# Minibinder mutations against an HK97 gp10 family phage protein

A tyrosine on the last helix of the target, an HK97 gp10 family phage protein from Bacillales, stood out in this site: side chains from three binder helices gathered around it.

Target sequence: MARFGVDVEFIDKTKLLRGKVKKAMKDAVLDVTLDMKKVASASAPHASGFLEKNAQHNISVASQYVEGSVSFSAMHRGFNYAKWTHDANYKLGDKSKKKSGGKSKFGSGTVPVGKGYLENTLSINKVGYLNHLAEAYRDALS

Starting binder, 77 residues: SRREKIIELAKRFRESLAKSIGPKTGKIRISEEMSYDLLEIAEESKDDPELKAEAERVAFKKDLEEVVKKLEKKEKQ

Here is the predicted structure of the unmutated complex.
């Protein structure tokens, strides 16, 4: 055994700092992902509550990345009702007109109810979300 | 030079961060390479406070809004 303690000391500092950064990113990605789901759900048209109830989020942690995702799905006999309410042109019903739209805790704009409720959540709030991720990185390195 | 390499890493990090949220999906992806870039910047600049401050200004520069706009316009073509 030529160099007993060297590998342990060399690796431990790097692995600990990398672990701290990765945990901070997992937490920040979750924060943004949950906010996206909440805002997009608040901006989805009301259809018996179906779209709001079918909003899902997922956090995937792998060796090469941390990923958060938000999706809407309401499949009925091969038809994706969630996709239709997002992409199609339609008039809002009375209950949808009562919704005020979602507002991110990381952004300042209100996302209009109706068409594009997920895409508009991203475009309106993207910089606010990125700033939160950047702050988490900075805090993890301080 | 070392300074130039560290500033390029900071620019790469900023661009990677701006790309972490896709324009048409509800996805955020933070790559492990982004974390390595910041760790390399921190290690290589630890003995040079002015370089560290400069690299952090570049990596976390307020122009994320402009970078995001540029990337979104390019993807819409």
């Amino acid at each position: 055994m030529a160099r007993f303690g060297v590998d342990v000391e060399f690796i431990d500092k790097t692995k600990l700092l990398r672990g701290k950064v990765k945990k901070a990113m997992k937490d920040a990605v979750l924060d943004v992902t949950l906010d996206m789901k909440k805002v997009a759900s608040a901006s989805a048209p009301h259809a018996s509550g179906f779209l709001e109830k079918n909003a899902q989020h997922n956090i995937s942690v792998a060796s090469q990345y941390v990923e958060g995702s938000v999706s809407f799905s309401a499949m009925h006999r091969g038809f994706n009702y969630a996709k239709w309410t997002h992409d199609a042109n339609y008039k809002l019903g009375d209950k949808s007109k009562k919704k005020s739209g979602g507002k991110s805790k990381f952004g300042s704009g209100t996302v209009p109810v109706g068409k594009g409720y997920l895409e508009n959540t991203l475009s309106i709030n993207k910089v606010g979300y990125l700033n939160h991720l950047a702050e988490a990185y900075r805090d993890a390195l301080s | 030079s070392r300074r130039e390499k560290i500033i390029e890493l900071a620019k790469r990090f900023r661009e990677s961060l701006a790309k972490s949220i896709g324009p048409k999906t509800g996805k955020i992806r933070i790559s492990e390479e982004m974390s390595y870039d910041l760790l390399e910047i921190a290690e290589e600049s630890k003995d040079d406070p002015e370089l560290k401050a400069e690299a952090e200004r570049v990596a976390f520069k307020k122009d994320l809004e402009e970078v995001v706009k540029k990337l979104e316009k390019k993807e819409k073509q």

That residue, Tyr137, belonged to a largely hydrophobic helical surface. Alongside, a binder strand paired with the target's backbone at Val66, Gly68 and Val70. All structures and binding effects were computed, not measured. Each mutant was made from and compared with the reference, the best design up to that point.

## Proline in place of Glu32

The binder's Glu32, in helix 2, formed a salt bridge with target Lys22 and a backbone hydrogen bond with target Gln64. Proline was predicted to be damaging and gave no reliable pose. It lacks an amide hydrogen and restricts the backbone, which may have disrupted the pairing.

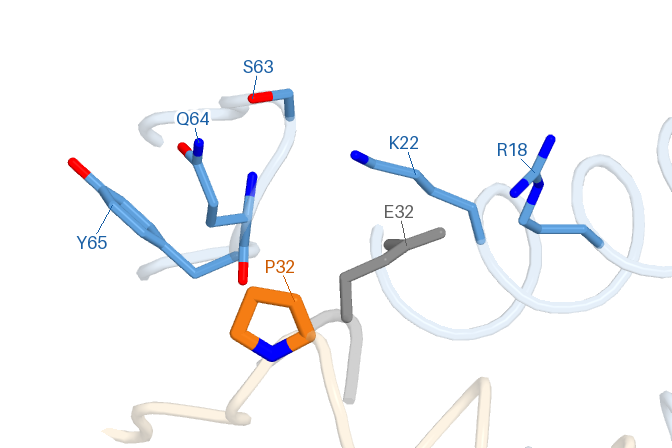
Proline (orange) in place of Glu32 (gray), laid onto the reference pose near target Lys22 and Gln64 (blue). The close-ups each come from a single predicted structure, whose polar contacts are dashed; the text goes by what most predictions agree on, which may be fewer bonds.

## Aspartate in place of Ser31

On the binder's strand, Ser31 grazed target Gln64, Tyr65 and Tyr137. Aspartate was tolerated in silico, without displacing the reference. It still brushed Gln64 and Tyr65, suggesting a peripheral position.

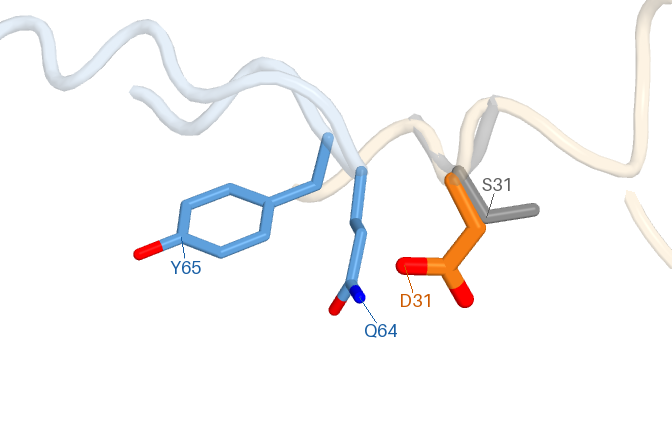
Aspartate in place of Ser31, beside target Gln64 and Tyr65.

## Arginine in place of Leu17

The binder's Leu17, in helix 1, rested against target Leu130, Leu133 and Ala134. The calculation strongly disfavored arginine, and the complex became uncertain. Burying a charge against this nonpolar patch was probably costly.

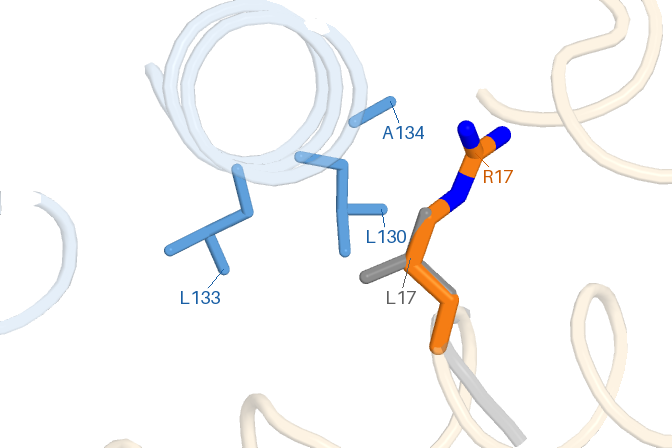
Arginine in place of Leu17, with target Leu130, Leu133 and Ala134.

## Tyrosine in place of Ile21

From a binder loop, Ile21 nestled among target Lys126, Tyr129 and Leu130, its backbone hydrogen-bonded to the lysine. The tyrosine mutant underperformed in silico. It could not be placed confidently, perhaps because the ring was too large for the space.

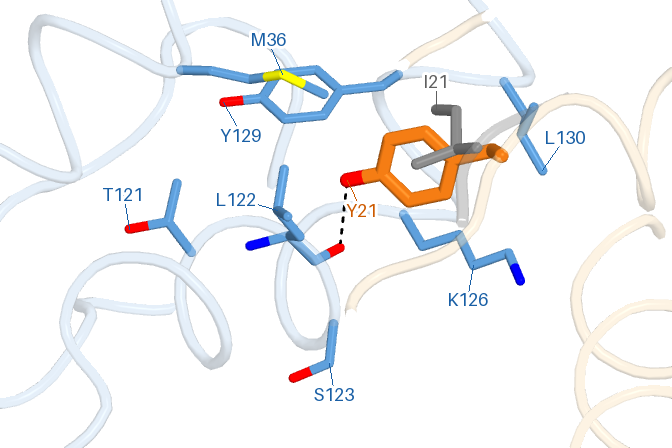
Tyrosine in place of Ile21, near target Lys126, Tyr129 and Leu130.

## Glutamate in place of Tyr36

Tyr36, in binder helix 2, lay against target Arg18 and hydrogen-bonded to it. Glutamate was predicted to be advantageous, and this mutant became the reference. A salt bridge to Arg18 formed, so charge pairing was the likely benefit. Target Tyr137 also gained a hydrogen bond from binder Ser35 and lost contact with binder Met34.

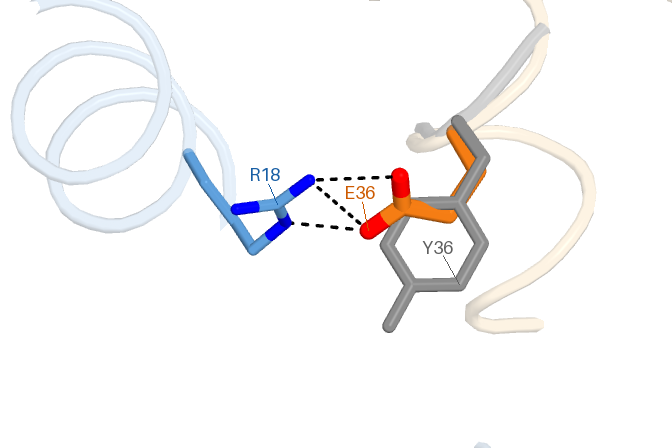
Glutamate in place of Tyr36, beside target Arg18.

## Aspartate in place of Glu15

Glu15, in binder helix 1, had no lasting contact with the target. Shortening it to aspartate was neutral in the calculation, and the reference stayed. The new residue kept the charge and likewise found no partner.

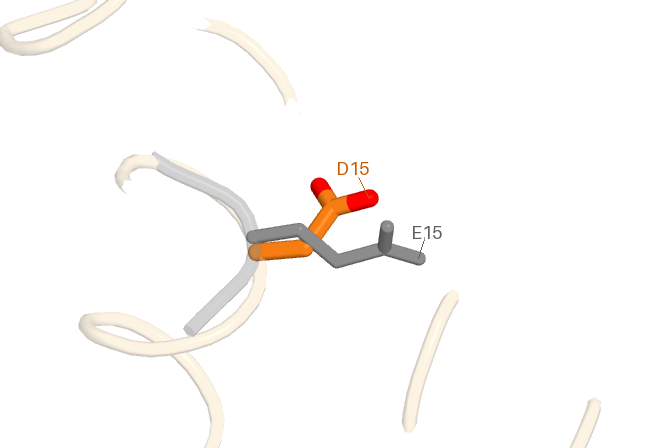
Aspartate in place of Glu15, with no target residue close enough to draw.

## Leucine in place of Gly26

Gly26 paired the binder's strand with the backbone of target Val70. Leucine was predicted to be severely damaging, leaving no trustworthy pose. Its side chain probably had no room against the neighboring target helices.

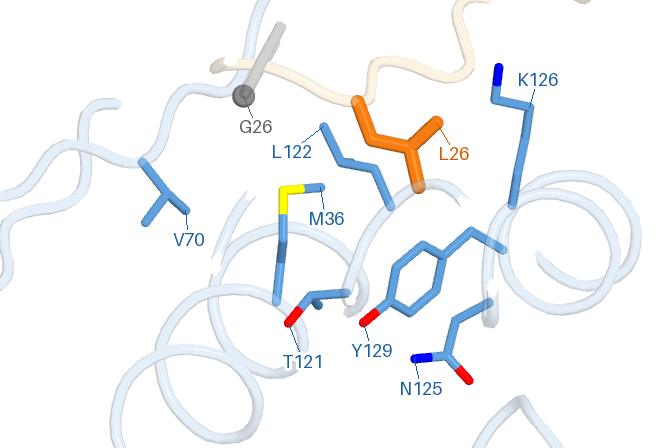
Leucine in place of Gly26, laid onto the reference pose near target Met36, Val70 and Tyr129.

## Asparagine in place of Glu32

This mutation removed the binder charge that paired with target Lys22. The mutant ranked level with the reference in silico and was not kept. The salt bridge disappeared while the backbone bond and packing with target Gln64 remained, suggesting that the charge was dispensable.

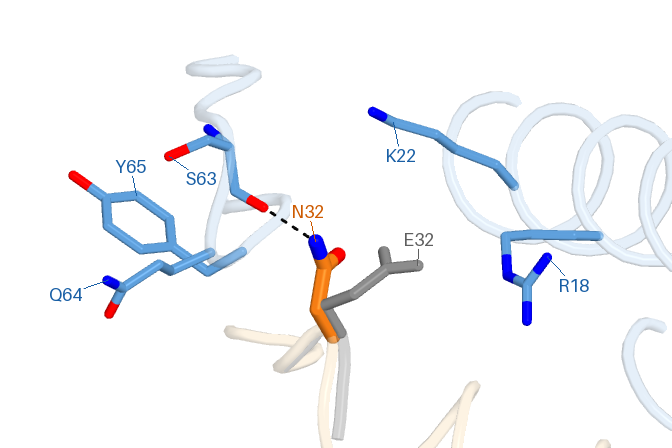
Asparagine in place of Glu32, near target Lys22 and Gln64.

## Tryptophan in place of Ser35

The small Ser35, in binder helix 2, hydrogen-bonded to target Tyr137. Tryptophan underperformed by a wide margin in silico. It reached target Arg18, Lys22 and Met25, but the hydrogen bond was lost, as was binder Glu32's salt bridge. Despite added contacts elsewhere, its bulk probably disturbed a close fit.

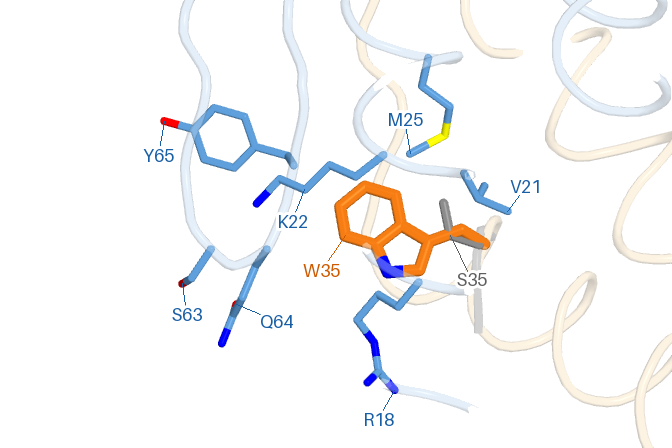
Tryptophan in place of Ser35, with target Arg18, Lys22 and Met25.

## Valine in place of Leu71

Leu71, in binder helix 4, made no persistent contact with the target. The calculation favored valine, which was carried forward alongside Glu36. Valine did not engage the target either, so the contacts left this gain unexplained.

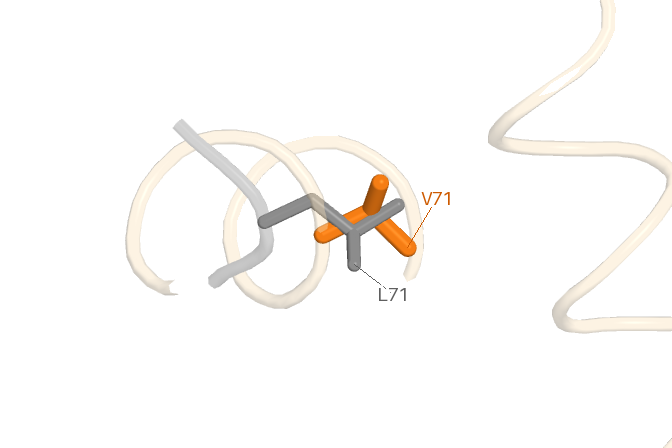
Valine in place of Leu71, with no target residue nearby.

## Aspartate in place of Gly22

The binder's loop residue Gly22 lightly touched target Leu122 and Lys126. The aspartate mutant outperformed the reference in silico and replaced it. Aspartate itself only skimmed Leu122, but binder Ile21 and Pro23 now packed against that leucine, and Pro23 also met target Ser123. A better-seated loop may have outweighed the contact lost between binder Ile28 and target Met36.

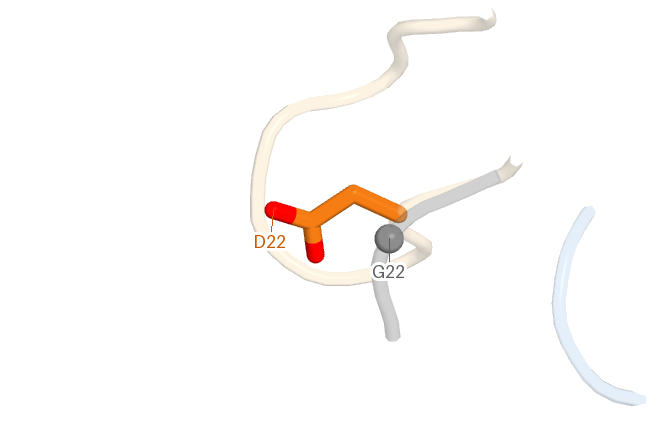
Aspartate in place of Gly22, with no target residue close enough to draw.

## Asparagine in place of Glu32, with Asp22 and Val71 present

In the updated reference, binder Glu32 still bridged to target Lys22. Asparagine was again predicted to be tolerated and was not adopted. As before, it preserved the contacts with target Gln64, which seemed to matter more than the bridge.

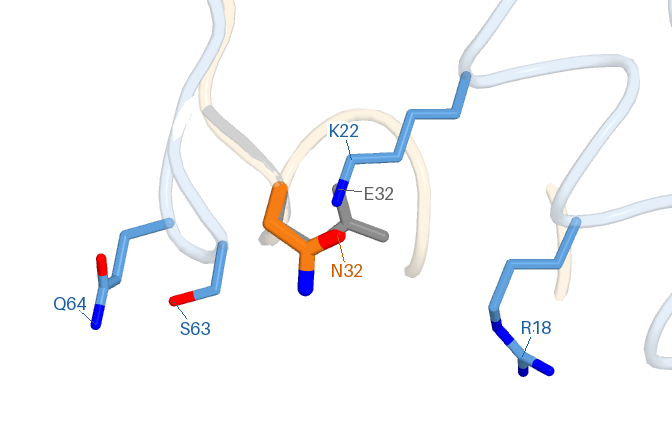
Asparagine in place of Glu32, with target Arg18, Lys22 and Gln64.

## Lysine in place of Arg29

Arg29, on the binder's strand, lay across target Tyr65 and formed a salt bridge with target Glu67. Lysine made no appreciable difference to the prediction, and the reference stood. It touched both residues without the bridge, while binder Lys27 paired with Glu67, possibly compensating.

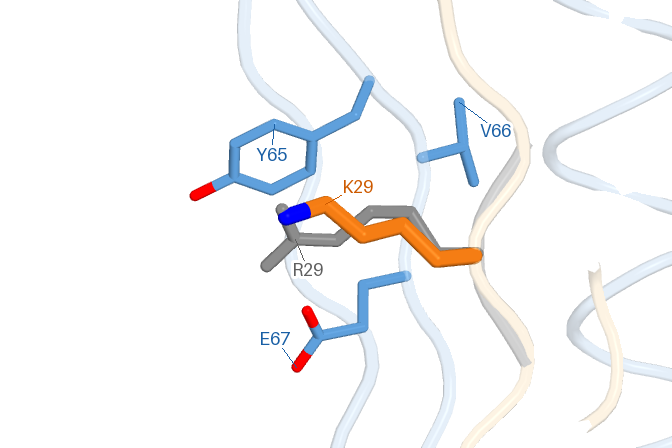
Lysine in place of Arg29, beside target Tyr65, Val66 and Glu67.

## Glutamine in place of Glu72

Glu72, in binder helix 4, made a salt bridge with target Lys126. Glutamine was tolerated in the calculation but not retained. It held no steady target contact, implying that this bridge contributed little.

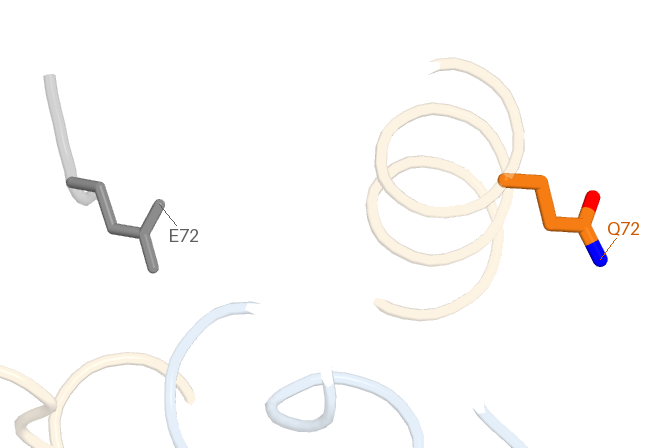
Glutamine in place of Glu72, with the old binder laid onto the new pose and no target residue nearby.

## Phenylalanine in place of Ile28

Ile28 joined the binder's strand to the backbone of target Gly68 and packed against target Val29, Val32 and Leu133. Phenylalanine was disfavored by the calculation. It kept the backbone bond and reached target Thr33 and Met36, but lost Leu133. The ring may have fitted less well between the helices.

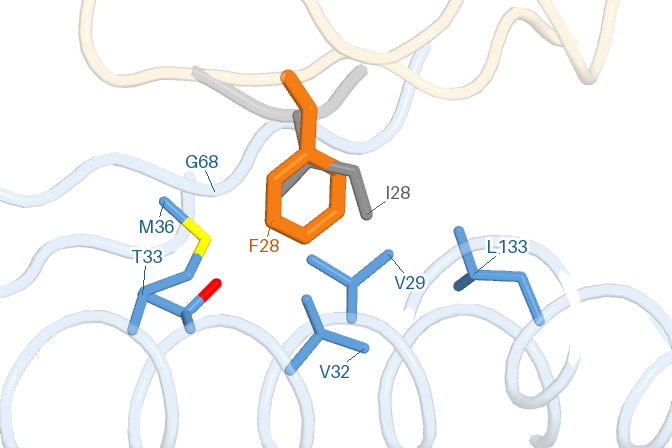
Phenylalanine in place of Ile28, among target Val29, Val32, Met36 and Leu133.

## Aspartate in place of Leu38

Leu38, in binder helix 2, covered target Tyr137 and Leu141. Aspartate was predicted to be highly damaging, and no dependable pose emerged. A short, charged side chain presumably shed water here without recovering the hydrophobic packing.

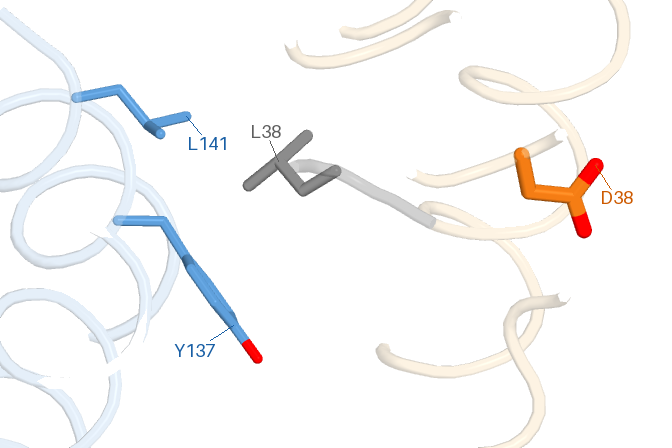
Aspartate in place of Leu38, laid onto the reference pose beside target Tyr137 and Leu141.

## Asparagine in place of Lys24

The binder's loop residue Lys24 formed a salt bridge with target Glu119. In silico, asparagine performed about equally, leaving the reference unchanged. It only grazed Glu119, so this charge pair appeared optional.

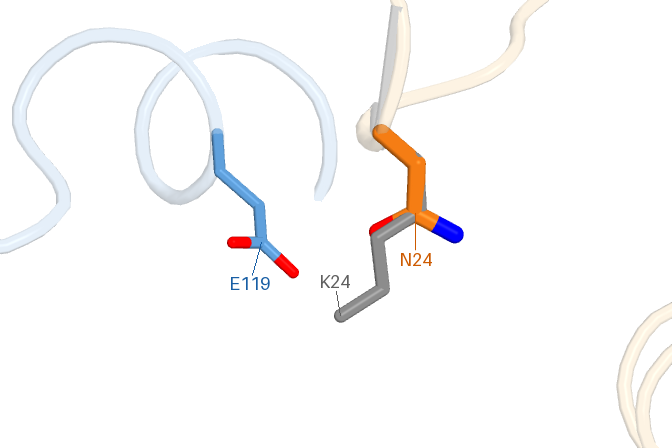
Asparagine in place of Lys24, near target Glu119.

## Leucine in place of Ile21

Binder Ile21 by now contacted target Leu122, Lys126, Tyr129 and Leu130. Leucine was predicted to be tolerated, though it was not carried forward. It kept the backbone bond and all these partners except Leu130. Unlike tyrosine, it matched isoleucine's size and nonpolar character, which probably sufficed.

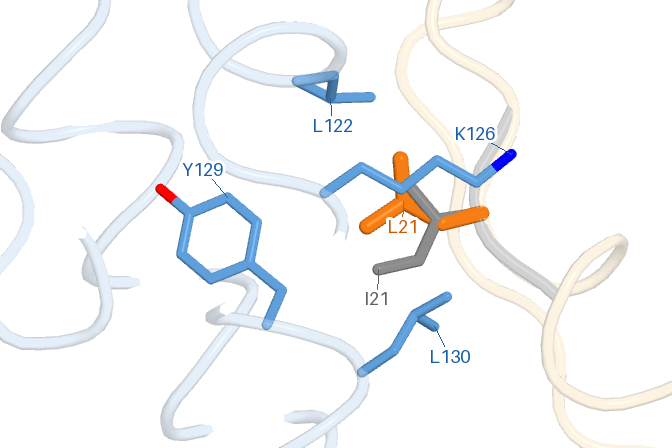
Leucine in place of Ile21, among target Leu122, Lys126, Tyr129 and Leu130.

## Leucine in place of Glu32

This mutation put a nonpolar side chain where binder Glu32 met target Lys22 and Gln64. The mutant underperformed in silico. Leucine kept the backbone bond and spread onto target residues including Val21, Met25 and Val66, but binder Leu17 lost its packing against target Leu130 and Leu133. Since asparagine was tolerated, a shift of the binder seemed a likelier cause than the missing charge.

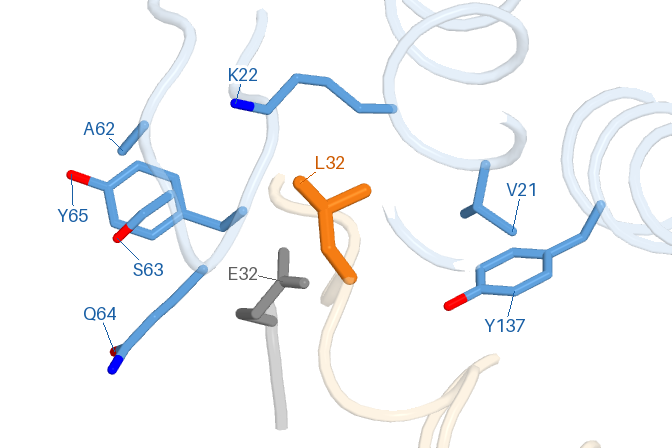
Leucine in place of Glu32, near target Val21, Lys22 and Gln64.

## The final design and what the target wants

The best design combined glutamate in place of Tyr36, valine in place of Leu71 and aspartate in place of Gly22. It far outperformed the start in silico, with a confidently predicted interface.

Final sequence: SRREKIIELAKRFRESLAKSIDPKTGKIRISEEMSEDLLEIAEESKDDPELKAEAERVAFKKDLEEVVKKVEKKEKQ

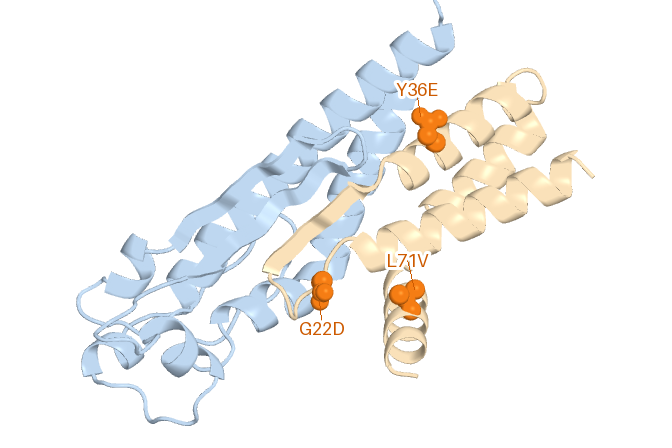
The final complex, with the target pale blue, the binder pale orange and side chains differing from the start as orange spheres.

The predictions favored a binder that paired its backbone with the target through positions 26, 28, 30 and 32 and covered the adjacent helices with nonpolar side chains. On the binder, that meant glycine at 26, leucine at 17 and 38, isoleucine at 28, and isoleucine or leucine at 21. Target Tyr137 was flanked by binder Leu38 and the untested Phe13 and Phe60, with the small, polar Ser35 supplying a hydrogen bond.

The calculation also preferred glutamate at binder position 36, facing target Arg18, aspartate in the loop at 22, a polar residue at 32 and, for unclear reasons, valine at 71. Salt bridges from binder positions 24, 29, 32 and 72 appeared individually dispensable. The predictions argued against charge at 17 or 38, added bulk at 21, 26, 28 or 35, and proline or leucine at 32, even where a new side chain touched more of the target.